# Substitutions in a minibinder against 4a-hydroxytetrahydrobiopterin dehydratase

The surface that the binder covered on bacterial 4a-hydroxytetrahydrobiopterin dehydratase comprised a partly hydrophobic helix face, an exposed β-strand edge and a neighboring cluster of histidines. The 92-residue binder laid its second helix against the target helix, paired its fourth strand with the strand edge and reached the histidines with its C-terminal tail.

Target sequence: MKLTTEQIDQHLATLANGWKLNGHGHLYKEFTFDNFLDPLAFANKVAPIAEEMQHHPDLTISWGKFSVEIWTHDQNGITEKDFKLANQIEAI

Starting binder sequence: SLAEELAELFREKLAGARSPEEVMQAAYAAMVEGQERVQASGEDEVETSLEVELELDDEARGRRRTVRLRFEPVFRSDPKGPSLKITWLDNQ

Folding the sequences together gives this model.
């Protein structure tokens, strides 16, 4: 079920620092590194978690950075599942 | 074109991937080889986009499932410029 703005704000306040909504209204975080291999290795840990949940973020890997974008496509918005995935990524 | 060659390189590396981990490893290999080709070409920036259909093992459900992925690599002469975006197209 699509979350309201107030519900999203509450979840963001609870989630670890750095998570926000991007310009498309999707849950977003950038993770910073000192090379290209570590962001790729981190993405490799995210991919099986997303596969197990059957809920996949858009992943961007670049030198020194891993970016993740999460939303619920069939709701065109943010749901509890999006925050569940974000919390599991933080537990890596 | 070089962009088309790089897209084909990705398809070749991704062929036969059976897990999210193998997808990420193939993407890494394609990025490494693609960067070498772009640097040899003298181009400042080359970007391409490809969609692939892969058959991945779904160990939680004891079967294989078809996934559709989009890869959007960008190669740049700047050593910190290259990036890769990965999208799961059947995502809910």

All structures and effects on binding described here were computed, not measured. Each mutant was made from, and compared with, the working design, meaning the best binder up to that point.

## Trp88Pro/Asn91Ser

Trp88Pro/Asn91Ser was computed to be strongly unfavorable. In the binder's fourth strand, Trp88 had rested on target His56 and Leu59, whereas proline touched His56 and Pro57. In the tail, Asn91 had hydrogen-bonded to the backbone of target His56 and lain against His73, but serine only grazed Asp74. Either loss could have been responsible, and the starting sequence remained the working design.

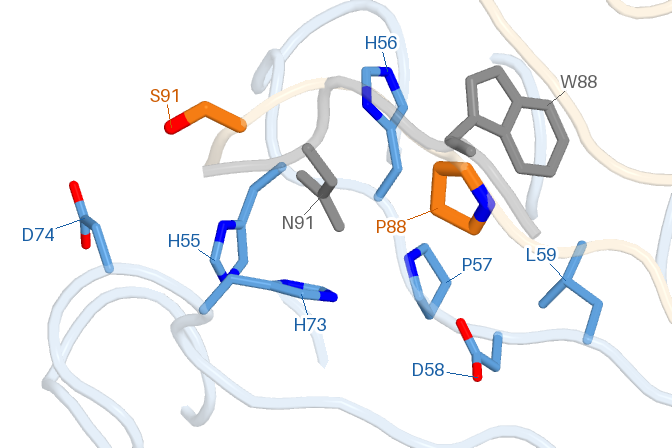
Trp88Pro/Asn91Ser is shown with old side chains in gray, new ones in orange and target residues, including His56, Leu59 and His73, in blue. Here and below, any dashes link polar atoms that lie close in one sampled model; the discussion ignores those that don't recur across predictions.

## Met24Arg/Arg61Leu

The computed effect of Met24Arg/Arg61Leu was unfavorable. On the binder's second helix, Met24 had touched target Asn44. Arginine also reached Leu40 and Ala41, but nearby binder Pro20 and Glu21 lost their contacts with the target helix. Leucine at binder loop position 61 gave up the contact with target Gln54. A charge may have suited the largely nonpolar patch poorly, although the two substitutions were not separated.

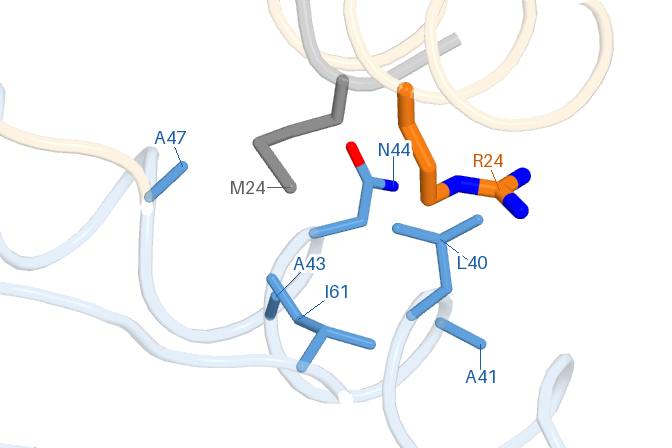
Met24Arg is shown with target Leu40, Ala41 and Asn44.

## Ser83Thr/Thr87Val

Ser83Thr/Thr87Val was computed to be favorable and became the working design. Both positions lay in the binder's fourth strand and kept their partners, target Ser62 for position 83 and target Asp58 for position 87. The contacts therefore did not explain the gain. Threonine and valine both suit β-strands, so the pair may have steadied the strand that met the target.

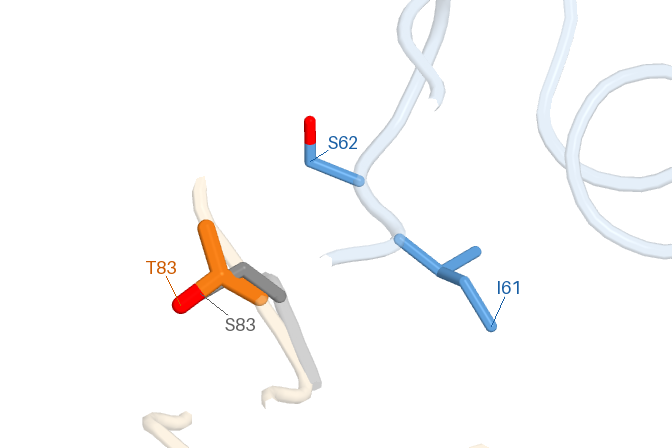
Ser83Thr appears beside target Ile61 and Ser62.

## Met24Gln/Ala60His

For Met24Gln/Ala60His, the computed result was unfavorable. Glutamine retained the contact with target Asn44 and added Leu40, while binder loop position 60 only skimmed target Glu52 before and after. Elsewhere, binder Trp88 lost a hydrogen bond to target His56. A polar amide was plausibly a poorer match than methionine for the surface around Leu40, but the histidine could also have contributed.

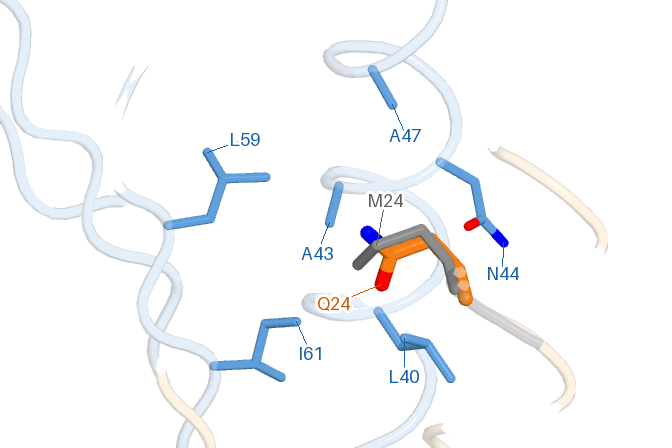
Met24Gln is drawn with target Leu40, Ala43 and Asn44.

## Pro82Gly/Val87Pro

Pro82Gly/Val87Pro was computed to be highly unfavorable, and the mutant could not be placed reliably on the target. Binder Pro82, in a loop, had made only glancing contact, and Val87 had leaned on target Asp58. Proline lacks a backbone NH and fits poorly within a strand, so at position 87 it may have disrupted the pairing. Glycine may also have loosened the preceding loop.

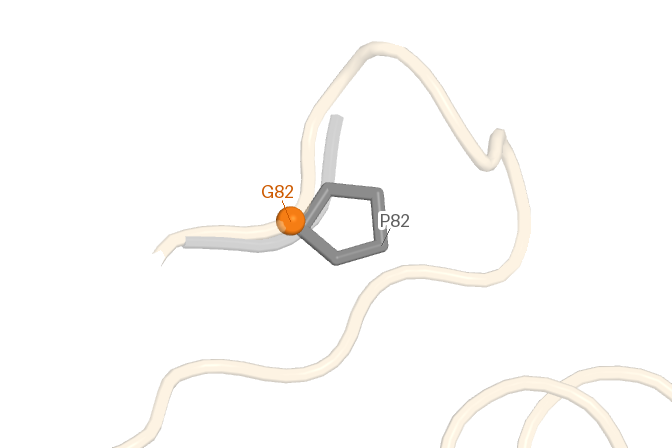
Pro82Gly is shown with no target residue near enough to draw.

## Met24Phe

Met24Phe, made alone, was computed to be favorable and was carried forward. Where methionine had touched target Asn44, the ring also lay against Leu40, Ala43 and Ala47 of the target helix and Leu59 of the target strand. Binder Glu21 gained a backbone hydrogen bond with Asn44, while binder Arg65 lost its packing against target Gln54. The small alanines apparently left a hydrophobic hollow that phenylalanine filled better than methionine.

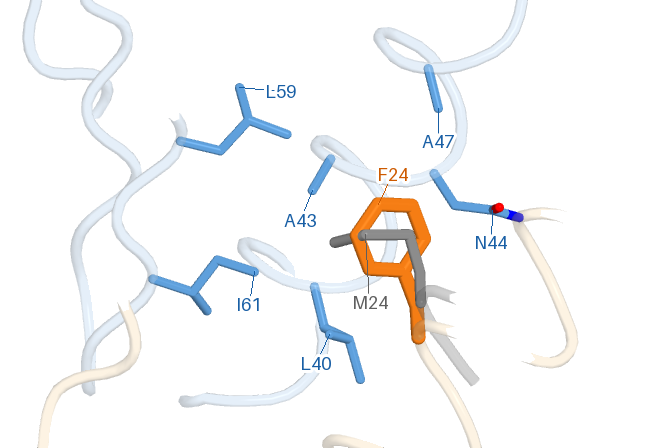
Met24Phe is shown among target Leu40, Ala43, Asn44, Ala47 and Leu59.

## Phe24Trp/Lys85Ile

A large unfavorable effect was computed for Phe24Trp/Lys85Ile, and no dependable model of the complex emerged. The substitutions replaced the ring in the hollow and removed the salt bridge from Lys85, in the binder's fourth strand, to target Asp58. Tryptophan may have been too bulky, the lost charge may have mattered, or both.

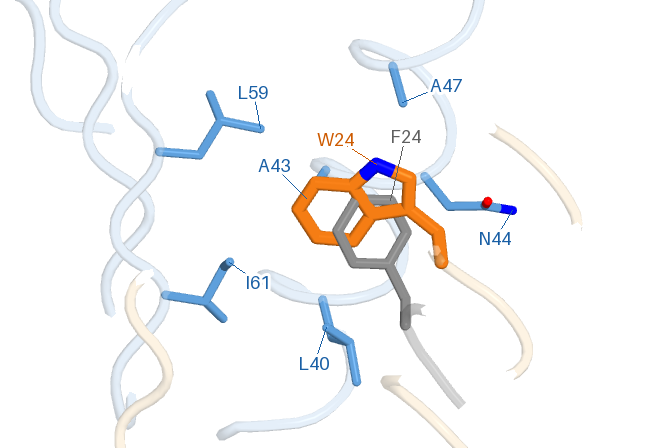
Phe24Trp appears with target Leu40, Ala43, Ala47 and Leu59.

## Phe24Met/Lys80Glu

Phe24Met/Lys80Glu was computed to be unfavorable. Methionine kept target Ala43 and Asn44 but no longer reached Leu40, Ala47 or Leu59. In a binder loop, Lys80 had rested against target Trp63, which glutamate scarcely touched. Because Met24Phe alone had helped, its reversal probably explained at least part of the decline.

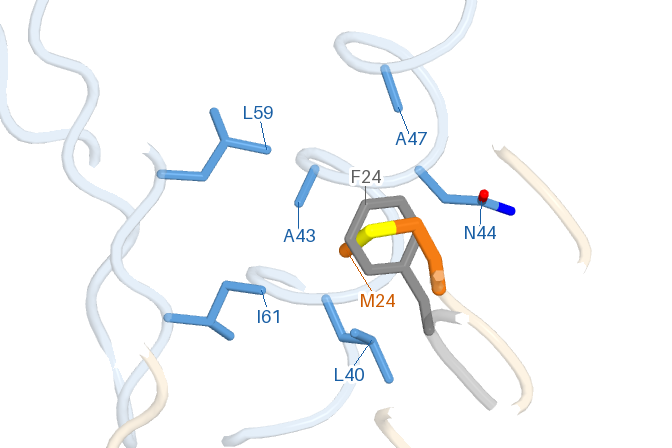
Phe24Met is drawn with target Leu40, Ala43, Asn44 and Ala47.

## Asn91Leu

The single substitution Asn91Leu was computed to be strongly unfavorable. Leucine made no lasting contact with the target, forfeiting the hydrogen bond to the His56 backbone and the packing against His56 and His73. Binder Trp88 also lost its hydrogen bond to target His56 and its contact with Leu59. Leucine is close to asparagine in size, which suggested that the polar amide was what held the tail in place.

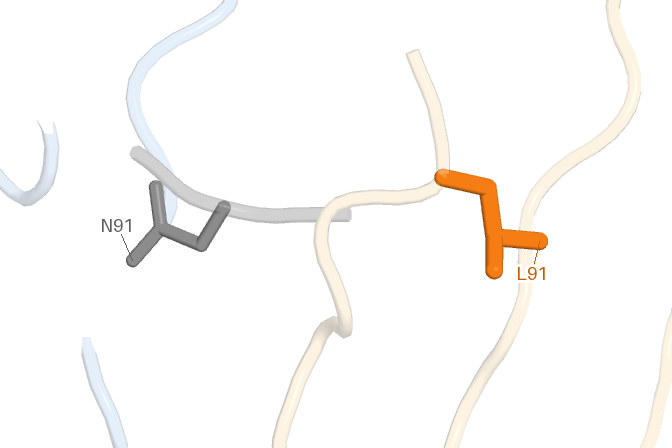
Asn91Leu is shown with the old binder laid onto the new pose and no target residue close enough to draw.

## Arg61Leu/Lys85Gly

Arg61Leu/Lys85Gly had a markedly unfavorable computed effect. In the working design, binder Arg61 formed a salt bridge with target Glu52 and hydrogen-bonded to its backbone, and leucine did neither. Glycine at position 85 removed the salt bridge to target Asp58 and may have made the strand more flexible. New contacts from binder Met31 to target Phe36 and from binder Ile86 to target Ile61 did not compensate.

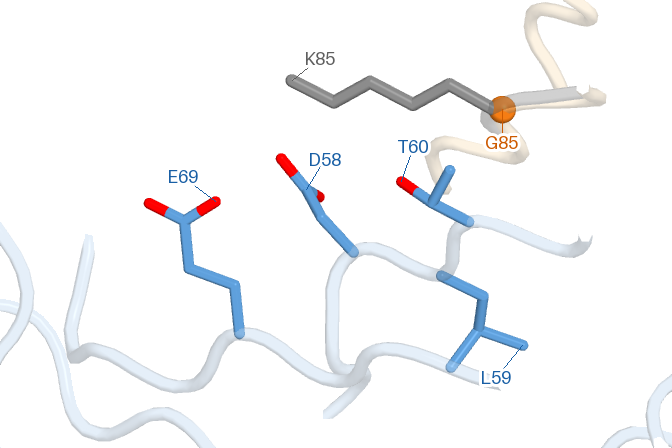
Lys85Gly appears beside target Asp58, Leu59 and Thr60.

## Arg63Asn/Trp88Leu

Arg63Asn/Trp88Leu was computed to be very unfavorable. Position 63, in the binder's third strand, had no stable target contact with either residue. Leu88 still touched target His56 but lost the hydrogen bond to it and the contact with Leu59, and binder Arg61 lost its bond to the backbone of target Glu52. These changes pointed to the reach and NH group of tryptophan, although an effect of Asn63 on the binder's fold was not excluded.

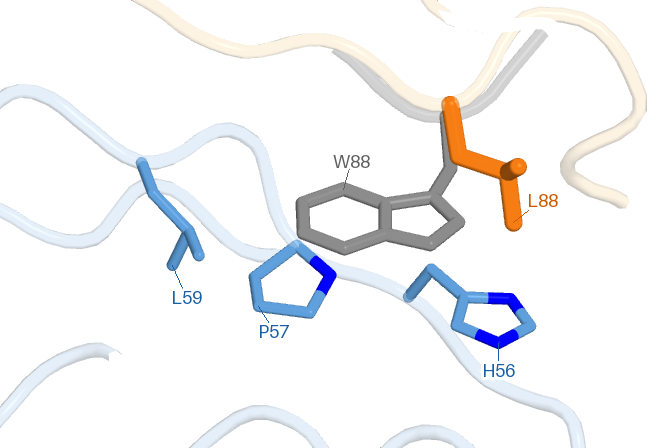
Trp88Leu is shown with target His56, Pro57 and Leu59.

## Lys80Glu/Asn91Phe

The outcome computed for Lys80Glu/Asn91Phe was strongly unfavorable. Glu80 did not hold the contact with target Trp63. Phe91 lay against target His56 but could not replace the side-chain hydrogen bond, and binder Trp88 and Gln92 lost their bonds to target His56 and His73, respectively. As with leucine, a nonpolar residue at position 91 seemed to unsettle its neighbors.

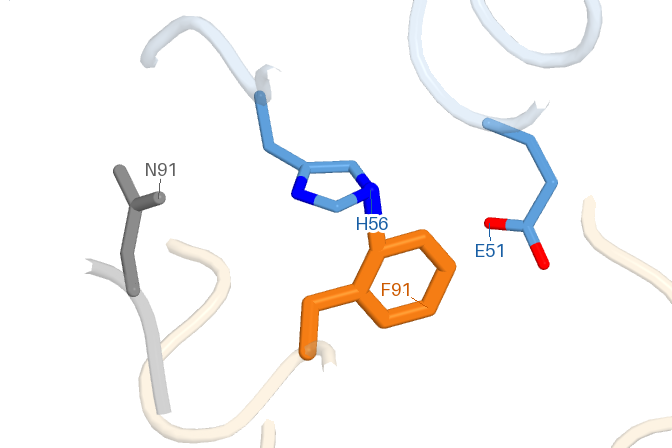
Asn91Phe is drawn with target Glu51 and His56, with the old binder superimposed on the new pose.

## Pro82Ile/Asn91His

Pro82Ile/Asn91His was computed to be roughly neutral and was not retained. Ile82 gained contact with target Phe36 and a backbone hydrogen bond with Trp63. His91 gave up target His56 but hydrogen-bonded to His73, while binder Gln92 lost its backbone bond to that residue. Histidine may have been tolerated because it could still form a hydrogen bond, or gains at position 82 may have masked a cost.

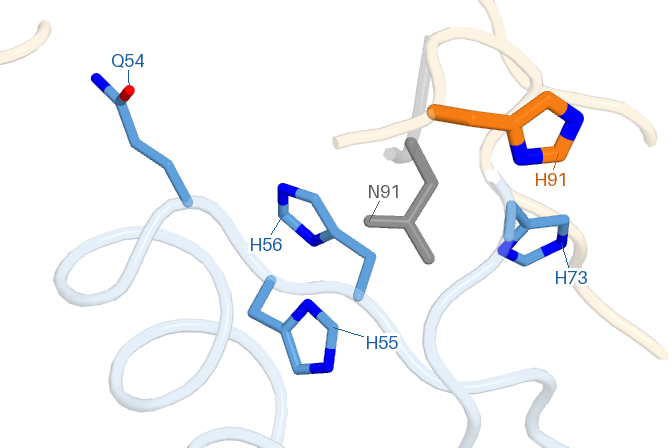
Asn91His appears among target His55, His56 and His73.

## Phe24Lys/Lys85Thr

Phe24Lys/Lys85Thr was computed to be highly unfavorable, with no trustworthy bound arrangement. Lysine would have brought a charge into the hydrophobic hollow, and threonine could not form the salt bridge to target Asp58. Every replacement of binder Lys85 accompanied a large decline, but none was made alone.

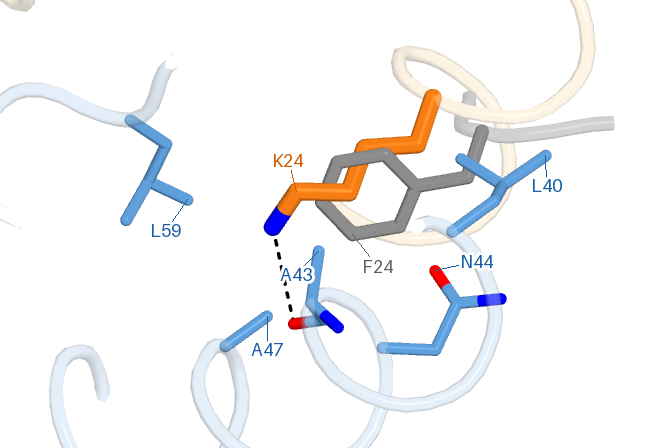
Phe24Lys is shown with target Leu40, Ala43, Ala47 and Leu59.

## Pro20His/Pro82Lys

A favorable effect was computed for Pro20His/Pro82Lys, which became the working design. Near the start of the binder's second helix, His20 kept proline's contact with target Ala47 and added Glu51. Lys82 reached target Phe36, whereas proline had only brushed Ile61, Ser62 and Trp63, and binder Met31 also settled against Phe36. Fuller coverage at both ends of the target helix probably helped, though neither substitution could be credited alone.

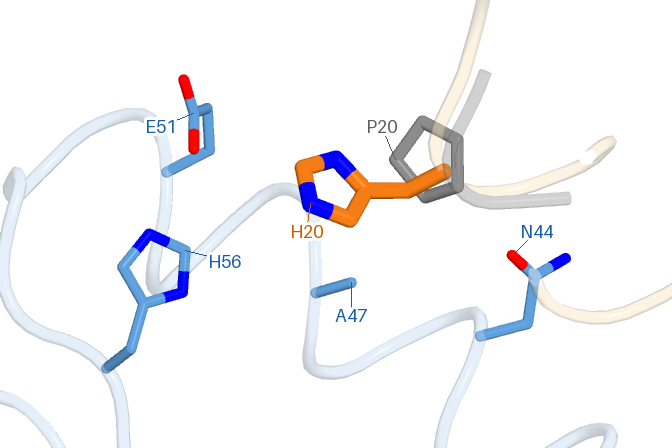
Pro20His is drawn beside target Ala47 and Glu51.

## Glu21Asp/Phe75Leu

Glu21Asp/Phe75Leu was computed to be favorable, and both substitutions were kept. On the binder's second helix, Glu21 had by then only a marginal contact with target Asn44, whereas the shorter aspartate hydrogen-bonded to it. Position 75, in the binder's third strand, had no persistent target contact before or after. The new bond was the visible explanation, but leucine might also have altered packing within the binder.

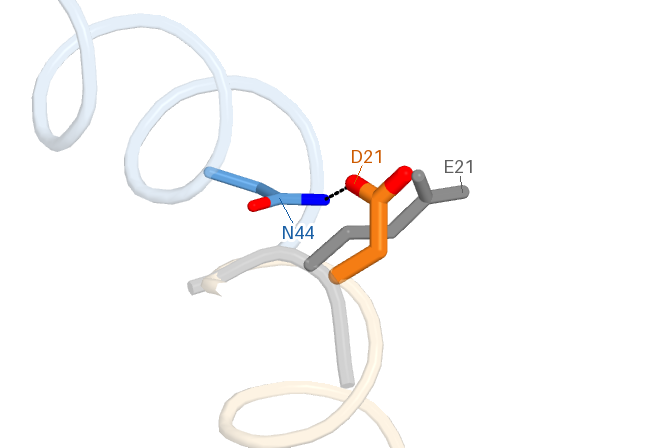
Glu21Asp is shown with target Asn44.

## The resulting design and the target's preferences

The best design carried Pro20His/Glu21Asp/Met24Phe/Phe75Leu/Pro82Lys/Ser83Thr/Thr87Val. Its computed binding was far more favorable than that of the starting sequence, and its interface was predicted with confidence.

Final binder sequence: SLAEELAELFREKLAGARSHDEVFQAAYAAMVEGQERVQASGEDEVETSLEVELELDDEARGRRRTVRLRFEPVLRSDPKGKTLKIVWLDNQ

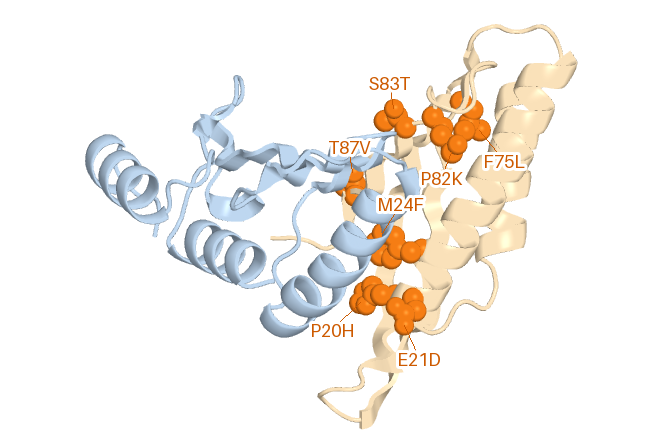
The whole final complex is shown with the target in pale blue, the binder in pale orange and side chains that differ from the start as orange spheres.

Along the target helix, the predictions favored phenylalanine at binder position 24, in the hollow lined by target Leu40, Ala43, Asn44 and Ala47. This was the only gain traced to a single substitution. Around it, the preferred design placed His20 against target Ala47 and Glu51, a short hydrogen-bonding Asp21 at target Asn44, and Tyr28, Met31 and Lys82 on target Phe36.

Along the strand edge, the predictions favored backbone pairing of binder Leu84 and Ile86 with target Ile61 and Leu59, flanked by β-branched residues at positions 83 and 87. Positive side chains at binder positions 85, 61 and 65 met target Asp58, Glu52 and Glu51, respectively. At the histidine cluster, the models preferred tryptophan at binder position 88 and a hydrogen-bonding residue, such as asparagine, at 91.

The clearest choice to avoid, by these predictions, was a nonpolar residue at binder position 91. On the less direct evidence of paired substitutions, they also disfavored charged, polar or oversized residues at 24, smaller residues at 88, glutamate at 80, loss of the positive charges at 61 and 85, and proline in the pairing strand.